Designing a minibinder against BTBD19

A glutamate on one helix of human BTB/POZ domain-containing protein 19 (BTBD19) places a negative charge among the hydrophobic side chains of this binding site. All structures and outcomes here are computed from modelled interfaces, not measured.

The target sequence is: MEPLGLVVHGKAEPFSAALRSLVNNPRYSDVCFVVGQERQEVFAHRCLLACRCNFFQRLLGTEPGPGVPSPVVLSTVPTEAFLAVLEFLYTNSVKLYRHSVLEVLTAAVEYGLEELRELCLQFVVKVLDVDLVCEALQVAVTFGLGQLQERCVAFIEAHSQEALRTRGFLELSAAALLPLLRSDKLCVDEAELVRAARSWARVGAAVLERPVAEVAAPVVKELRLALLAPAELSALEEQNRQEPLIPVEQIVEAWKCHALRRGDEARGAPCRRRRGTLPREHHRFLDLSFK

The starting binder, 81 residues long, is: SKIVFIRIWIWRHSPERIIRYAWEEAREYAEEGYEVWIFIYGGTEEELREIFEALKELLEKAGLKVRIEIKDGTIWIEARE

A model of the two together, with the target as the first chain:
Amino acid sequence: MEPLGLVVHGKAEPFSAALRSLVNNPRYSDVCFVVGQERQEVFAHRCLLACRCNFFQRLLGTEPGPGVPSPVVLSTVPTEAFLAVLEFLYTNSVKLYRHSVLEVLTAAVEYGLEELRELCLQFVVKVLDVDLVCEALQVAVTFGLGQLQERCVAFIEAHSQEALRTRGFLELSAAALLPLLRSDKLCVDEAELVRAARSWARVGAAVLERPVAEVAAPVVKELRLALLAPAELSALEEQNRQEPLIPVEQIVEAWKCHALRRGDEARGAPCRRRRGTLPREHHRFLDLSFK
Amino acid sequence: SKIVFIRIWIWRHSPERIIRYAWEEAREYAEEGYEVWIFIYGGTEEELREIFEALKELLEKAGLKVRIEIKDGTIWIEARE
Repeated sequence: MEPLGLVVHGKAEPFSAALRSLVNNPRYSDVCFVVGQERQEVFAHRCLLACRCNFFQRLLGTEPGPGVPSPVVLSTVPTEAFLAVLEFLYTNSVKLYRHSVLEVLTAAVEYGLEELRELCLQFVVKVLDVDLVCEALQVAVTFGLGQLQERCVAFIEAHSQEALRTRGFLELSAAALLPLLRSDKLCVDEAELVRAARSWARVGAAVLERPVAEVAAPVVKELRLALLAPAELSALEEQNRQEPLIPVEQIVEAWKCHALRRGDEARGAPCRRRRGTLPREHHRFLDLSFK
Repeated sequence: SKIVFIRIWIWRHSPERIIRYAWEEAREYAEEGYEVWIFIYGGTEEELREIFEALKELLEKAGLKVRIEIKDGTIWIEARE
């Protein structure tokens, strides 16, 4: 039978401050990271990294090598984000900023730091705005962060026209763009959405070194061409001849919807107006409501 | 020993550029004595498989000691001389 003991605690703030003083401090350091494109040296302490993080435990091993510690190169993480990770590992707290939180979140996912990941997610949601939301959506889709993805999509649905005009929108992957295009709640006229998709595909074509049509292929079926006015469909055909974006078969199906004047809602999403947009006169033939 | 960790976003580059960049970085750092860890994120299963097979062939032909696998939507590469 073991004696009864009492756990007592010192003040947390002085303890944390002492450890914070070791962040990027060469005193007692036994590992040096070379971080980011600027290749900045960051000094660290193996025992703190390894005991707090299984990723670093594996990366650094259990024993330092003989002689001067060899550098560890982290070529793409920004220095500010890496220092935030170190501060969290050393002190169990970190100050987060809007300009760097997505990089800290990325590092937290990569290093398997579940608590830091959750703290970053909470912060991203608090600071979400039109200029951040597409980049946040991209991160969420890339790492399967379903809760953040839902929040980003909802934000874009509420600020659709503004969000579609951002540079962040133009830089989305096809996988990140698909949830937006599938949404019935996207408050954008379909003609404007087609123009946004072409702009997006042009940027992707330059980046990926692929034709516009190839970049657009994963997403173009989500465009609801039957919602376009006949004059808009005609303009799209001319644009498509000069710069192919949409398969001709899809345009033909939209013309069939107009020519046959079908109000058959069983046709599904390609004929369904996005909620929050105003009905247009040509929607009458598609069994669309003027509510 | 020396380690380098490299991250590549698949949707930010053509597959040809990804393959070339990953190949050149792995060879260059390995020649300097680094163990090279490369993570390639964010592609479809088809894109990941295409890049994986090309890199595996190139790295093995270069004589590097390579471990390469696809795990959780990511290509993981460990390479050294």

That glutamate is the target's Glu110. The binder's first strand runs past it and pairs with a target strand at Val73 and Ser75. Each round mutates the incumbent, the best design so far. Mutated residues are always the binder's, and the partners they touch are the target's.

What happens with serine in place of Ile3 and leucine in place of Tyr34? Ile3, on the first strand, rests against Leu59 and pairs with Val73 through the backbone, while the loop residue Tyr34 also touches Val73. The variant underperforms badly in silico and yields no reliable pose. Lost hydrophobic packing is a plausible cause, but either mutation could be responsible.

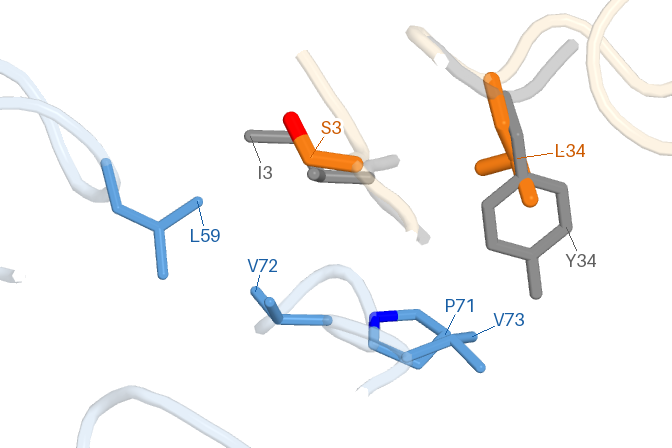
Serine in place of Ile3 and leucine in place of Tyr34, with old side chains gray, new ones orange, and target residues including Leu59 and Val73 blue. Only one of the repeated predictions is pictured each time, with dashes for its possible hydrogen bonds; the discussion ignores those that don't recur across predictions.

How about leucine in place of Ile10 and arginine in place of Glu50? Ile10, in a loop, grazes Leu208, and Glu50, on the second helix, has no stable partner. The pair is predicted to strengthen binding and becomes the incumbent. Leu10 still only grazes Leu208, and Arg50 lies near the similarly charged Arg210. Although binder Lys2 now touches Pro71, the contacts do not clearly explain the gain.

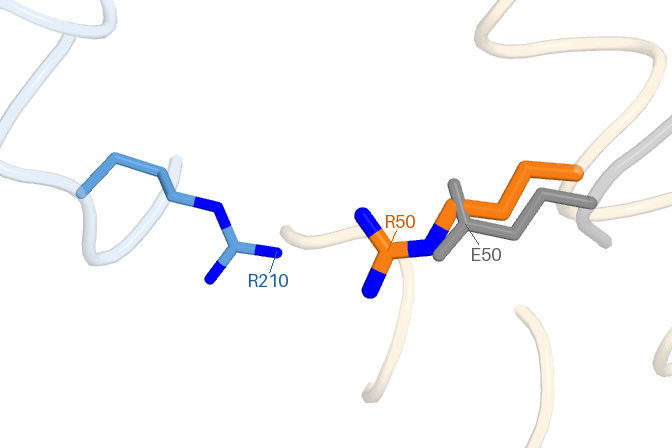
Arginine in place of Glu50, near target Arg210.

What follows from lysine in place of Arg7, alanine in place of Leu10 and aspartate in place of Glu78? Arg7, on the first strand, hydrogen-bonds to the Thr76 backbone and forms salt bridges with Glu103 and Glu110. Leu10 grazes Leu208, and Glu78, on the fourth strand, pairs with Arg58. Predicted binding weakens sharply. Lys7 keeps Glu110 but loses Glu103 and the hydrogen bond, while Ala10 and Asp78 lose their partners. Lysine probably cannot span the glutamates as arginine's broad guanidinium group does, though the blame may be shared.

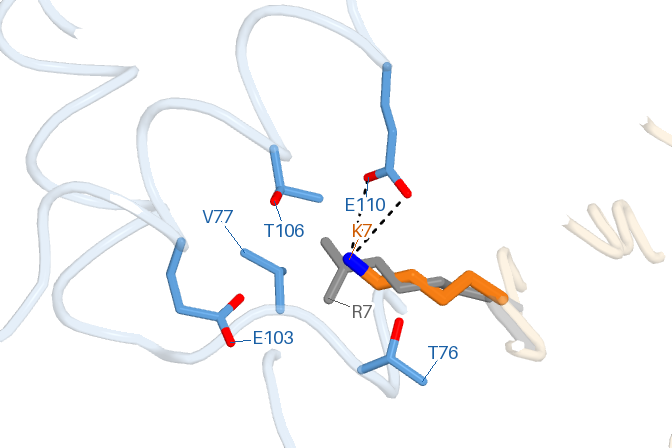
Lysine in place of Arg7, near target Thr76, Glu103 and Glu110.

How do alanine in place of Leu10, threonine in place of Ser14 and methionine in place of Arg17 fare? Leu10 and Ser14 lie by Leu208, Ser14 hydrogen-bonds to Glu209, and Arg17, on the first helix, forms a salt bridge with Glu209. The variant slightly underperforms in silico. Thr14 touches Arg210, and Met17 lies against Leu208 and Glu209, packing that may partly offset the lost polar bonds.

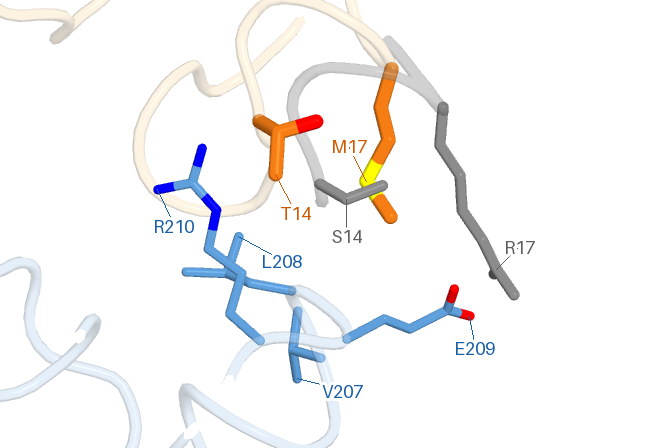
Methionine in place of Arg17 and threonine in place of Ser14, by target Leu208, Glu209 and Arg210.

What of tyrosine in place of Lys2, isoleucine in place of Val4 and tyrosine in place of Phe5? Lys2 touches Pro71, Val4 touches Val73, and Phe5 sits among Phe55, Leu74 and Glu110. These mutations are predicted to weaken binding. Their packing partners remain and Tyr5 hydrogen-bonds to Glu110, but binder Trp11, Glu16 and Tyr34 lose contacts. The added bulk may shift the binder.

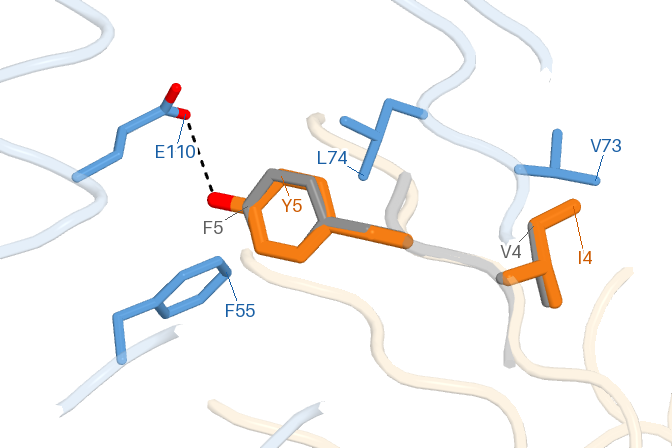
Tyrosine in place of Phe5 and isoleucine in place of Val4, with target Phe55, Val73, Leu74 and Glu110.

What results from leucine in place of Ile3, alanine in place of Leu10 and leucine in place of Glu47? Ile3 rests on Leu59, Leu10 grazes Leu208, and Glu47, on the second helix, has no lasting contact. The variant slightly outperforms in silico and becomes the incumbent. Leu3 reaches Val72 as well as Leu59, while Ala10 and Leu47 stay clear of the target. The extra packing may help, but this round does not isolate it.

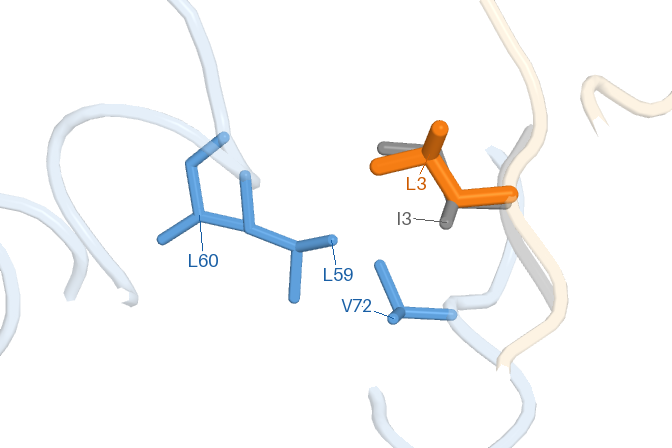
Leucine in place of Ile3, beside target Leu59, Leu60 and Val72.

Does glutamate in place of Arg67 matter? This third-strand arginine lies near target Arg58 in the starting design but has no stable contact in the incumbent. Predicted binding is about the same, so the incumbent stays. Glu67 finds no partner either, which probably explains why reversing the charge does so little.

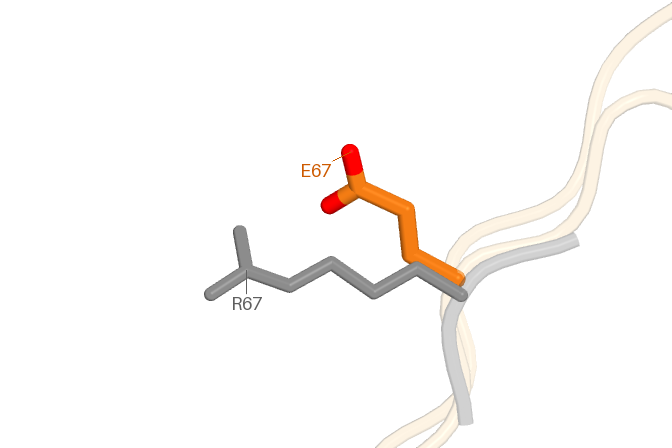
Glutamate in place of Arg67, with no target residue close enough to draw.

What if isoleucine in place of Leu3 accompanies glutamate in place of Arg67? Leu3 touches Leu59 and Val72, and Arg67 has no partner. The variant is level with the incumbent in silico and is not kept. Ile3 holds Leu59, gives up Val72 and adds a backbone hydrogen bond with Pro71. Since Glu67 alone is neutral, leucine and isoleucine appear interchangeable here.

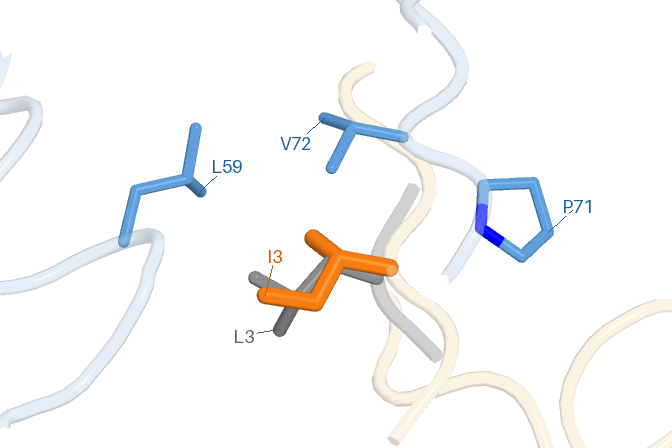
Isoleucine in place of Leu3, near target Leu59, Pro71 and Val72.

What does tyrosine in place of Trp76 do? This fourth-strand tryptophan makes no persistent contact. Predicted binding hardly moves, and Trp76 stays. Tyr76 does not engage the target either, so ring size here seems to matter little.

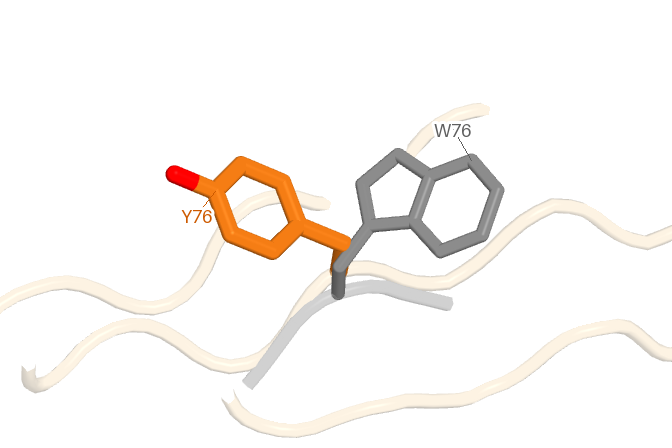
Tyrosine in place of Trp76, with no target residue within drawing range.

What comes of arginine in place of Phe5, glutamine in place of Arg7 and tyrosine in place of Ser14? Phe5 lies against Leu74 and Glu110, Arg7 bridges Glu103 and Glu110, and Ser14 hydrogen-bonds to Glu209. The set is predicted to weaken binding, and the pose changes. Arg5 pairs with Glu63, Tyr14 meets Val207 and Leu208, and Gln7 takes over Phe5's backbone bonds to Val73 and Ser75. The strand apparently slips by two residues, perhaps because the original side chains set its register.

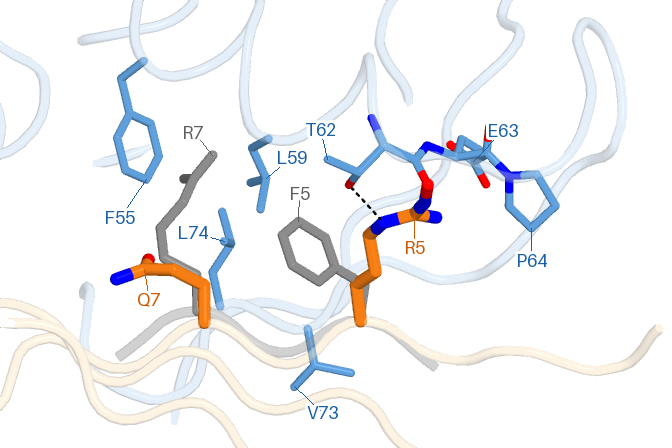
Arginine in place of Phe5 and glutamine in place of Arg7, with the old binder laid onto the new pose near target Phe55, Glu63 and Val73.

How do phenylalanine in place of Leu3 and arginine in place of Phe39 perform? Leu3 touches Leu59 and Val72, while Phe39, on the second strand, has no stable partner. The pair outperforms in silico and is carried forward. Phe3 keeps Leu59 and adds a backbone bond with Pro71, and binder Arg39 hydrogen-bonds to the Glu110 backbone. Either mutation could account for the gain.

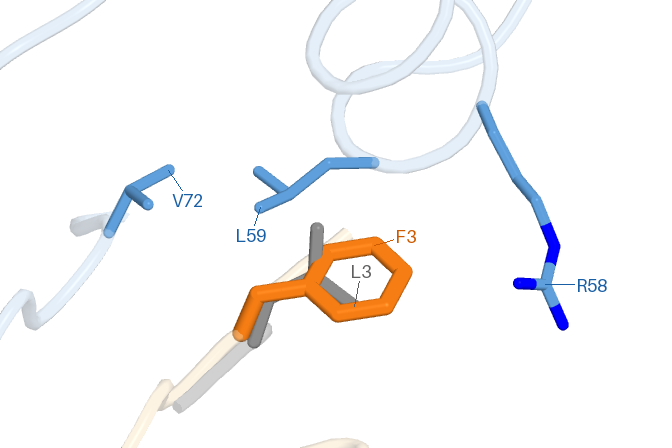
Phenylalanine in place of Leu3, beside target Arg58, Leu59 and Val72.

What about isoleucine in place of Phe3, methionine in place of Arg7 and glutamate in place of Leu47? Phe3 rests on Leu59, Arg7 bridges Glu103 and Glu110, and Leu47 has no partner. The combination is predicted to weaken binding greatly. Ile3 keeps Leu59, and Glu47 pairs with Arg210 as binder Glu16 lets go of it. Met7 touches Thr76 and Glu110 but cannot form salt bridges, which seems the likeliest cost.

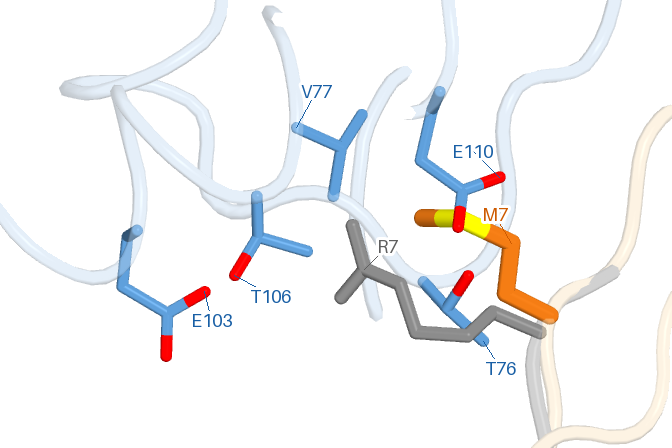
Methionine in place of Arg7, near target Thr76, Glu103 and Glu110.

What changes with threonine in place of Lys2, tryptophan in place of Tyr21 and valine in place of Ile68? Lys2 brushes Ser70 and Pro71, while the others, on the first helix and third strand, make no lasting contact. The variant roughly ties in silico and is set aside. Thr2 settles against Ser70, but Trp21 and Val68 remain uninvolved, and gains and losses elsewhere may cancel.

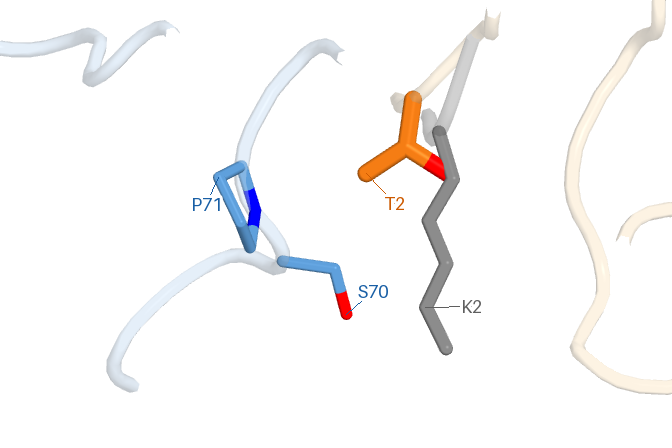
Threonine in place of Lys2, by target Ser70 and Pro71.

How does methionine in place of Arg7 fare alongside glutamate in place of Pro15? Arg7 bridges Glu103 and Glu110, and Pro15, on the first helix, leans on Arg210. The design underperforms by a wide margin in silico. Met7 again packs without salt bridges, and Glu15 gains Arg210 while binder Glu16 loses it. The repeated pattern points toward the loss of Arg7, though neither methionine variant isolates it.

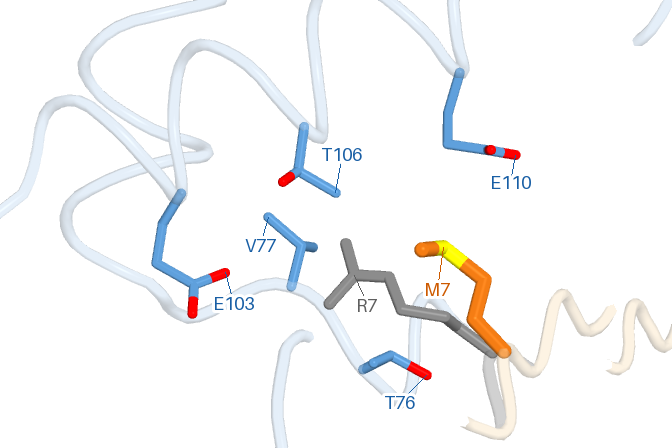
Methionine in place of Arg7, among target Glu103, Thr106 and Glu110.

What do threonine in place of Lys2 and isoleucine in place of Phe3 do together? Lys2 skims Ser70 and Pro71, and Phe3 rests on Leu59. They are predicted to strengthen binding slightly, giving a new incumbent. Thr2 lies against Ser70 and Val72, Ile3 keeps Leu59, and binder Tyr34 hydrogen-bonds to the Pro71 backbone. Both new residues are beta-branched, which may suit an extended chain beside the target strand.

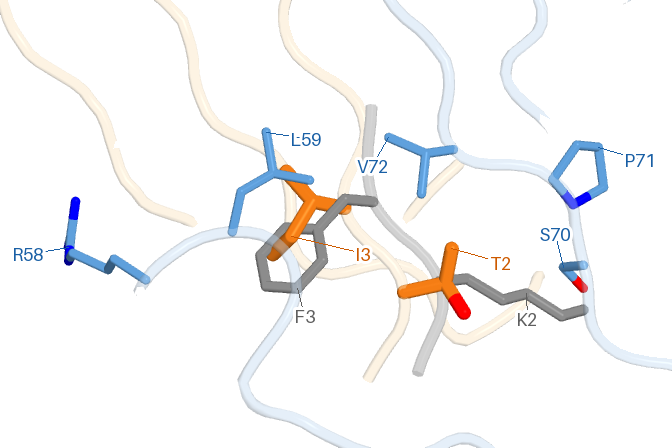
Isoleucine in place of Phe3 and threonine in place of Lys2, with target Leu59, Ser70 and Val72.

What does asparagine in place of Arg7 do alone? Arg7 hydrogen-bonds to Thr76 and bridges Glu103 and Glu110. The mutation is predicted to weaken binding severely, and no dependable pose emerges. This time the effect belongs to position 7. A short, neutral amide presumably lacks the reach and charge that these glutamates favor.

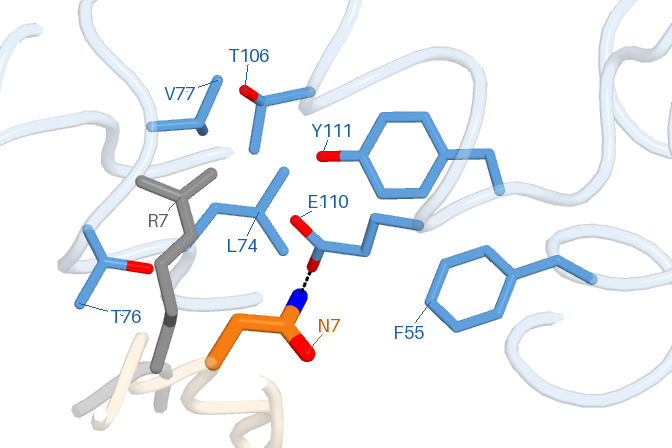
Asparagine in place of Arg7, with target Thr76, Thr106 and Glu110.

What does alanine in place of the binder's Arg39 do? The arginine hydrogen-bonds to the Glu110 backbone. Predicted binding is essentially unchanged, and the incumbent stays. Ala39 has no stable contact, so that bond looks dispensable. Since Phe3 is also replaceable, the earlier gain from that pair may reflect removing Phe39, though no round tests this alone.

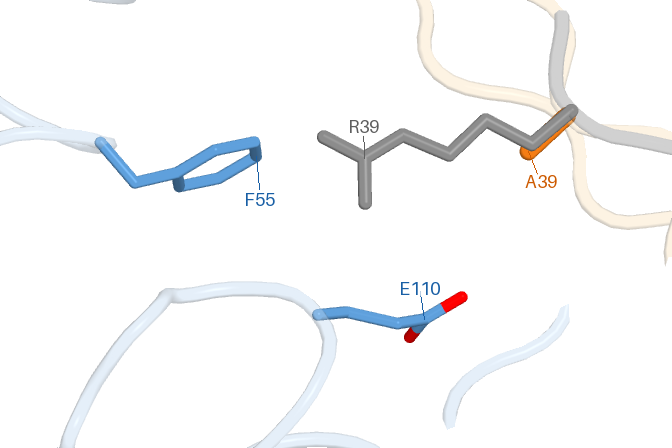
Alanine in place of binder Arg39, near target Phe55 and Glu110.

The best design overall far outperforms the start in silico and has a confidently modelled interface. It differs from the start at Thr2, Ala10, Arg39, Leu47 and Arg50.

Its sequence is: STIVFIRIWAWRHSPERIIRYAWEEAREYAEEGYEVWIRIYGGTEELLRRIFEALKELLEKAGLKVRIEIKDGTIWIEARE

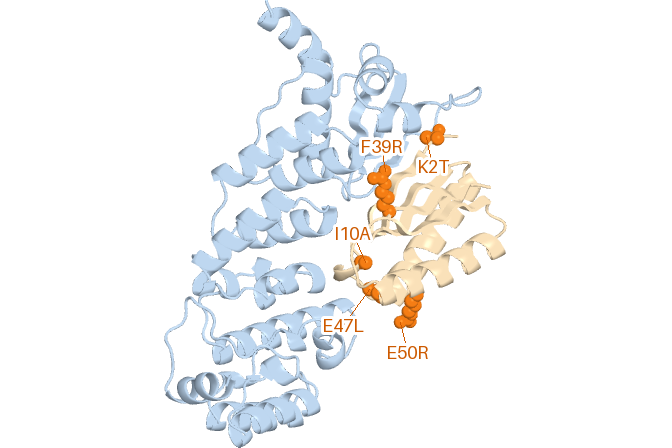
The whole final complex, with the target pale blue, the binder pale orange and side chains that differ from the start as orange spheres.

The predictions favor a binder strand paired with target Val73 and Ser75, carrying arginine at position 7 to span Glu103 and Glu110. They favor a sizeable hydrophobic residue at position 3 against Leu59, where isoleucine, leucine and phenylalanine all serve. Phenylalanine suits position 5 against Phe55 and Leu74, although its alternatives appear only alongside other mutations.

The best model also lays binder Trp9, Trp11 and Tyr41 around target Thr142 and Phe143, and binder Trp37 against Phe55, Arg58 and Leu59, though no round tests these aromatics. Binder Ser14, Glu16 and Arg17 supply polar partners for target Glu209 and Arg210, while binder positions 39, 67 and 76 tolerate the single mutations tried.

Above all, the predictions argue against replacing Arg7, since every variant lacking it underperforms. More tentatively, they discourage putting polar side chains at positions 3 and 5, where the binder strand meets the target's hydrophobic patch.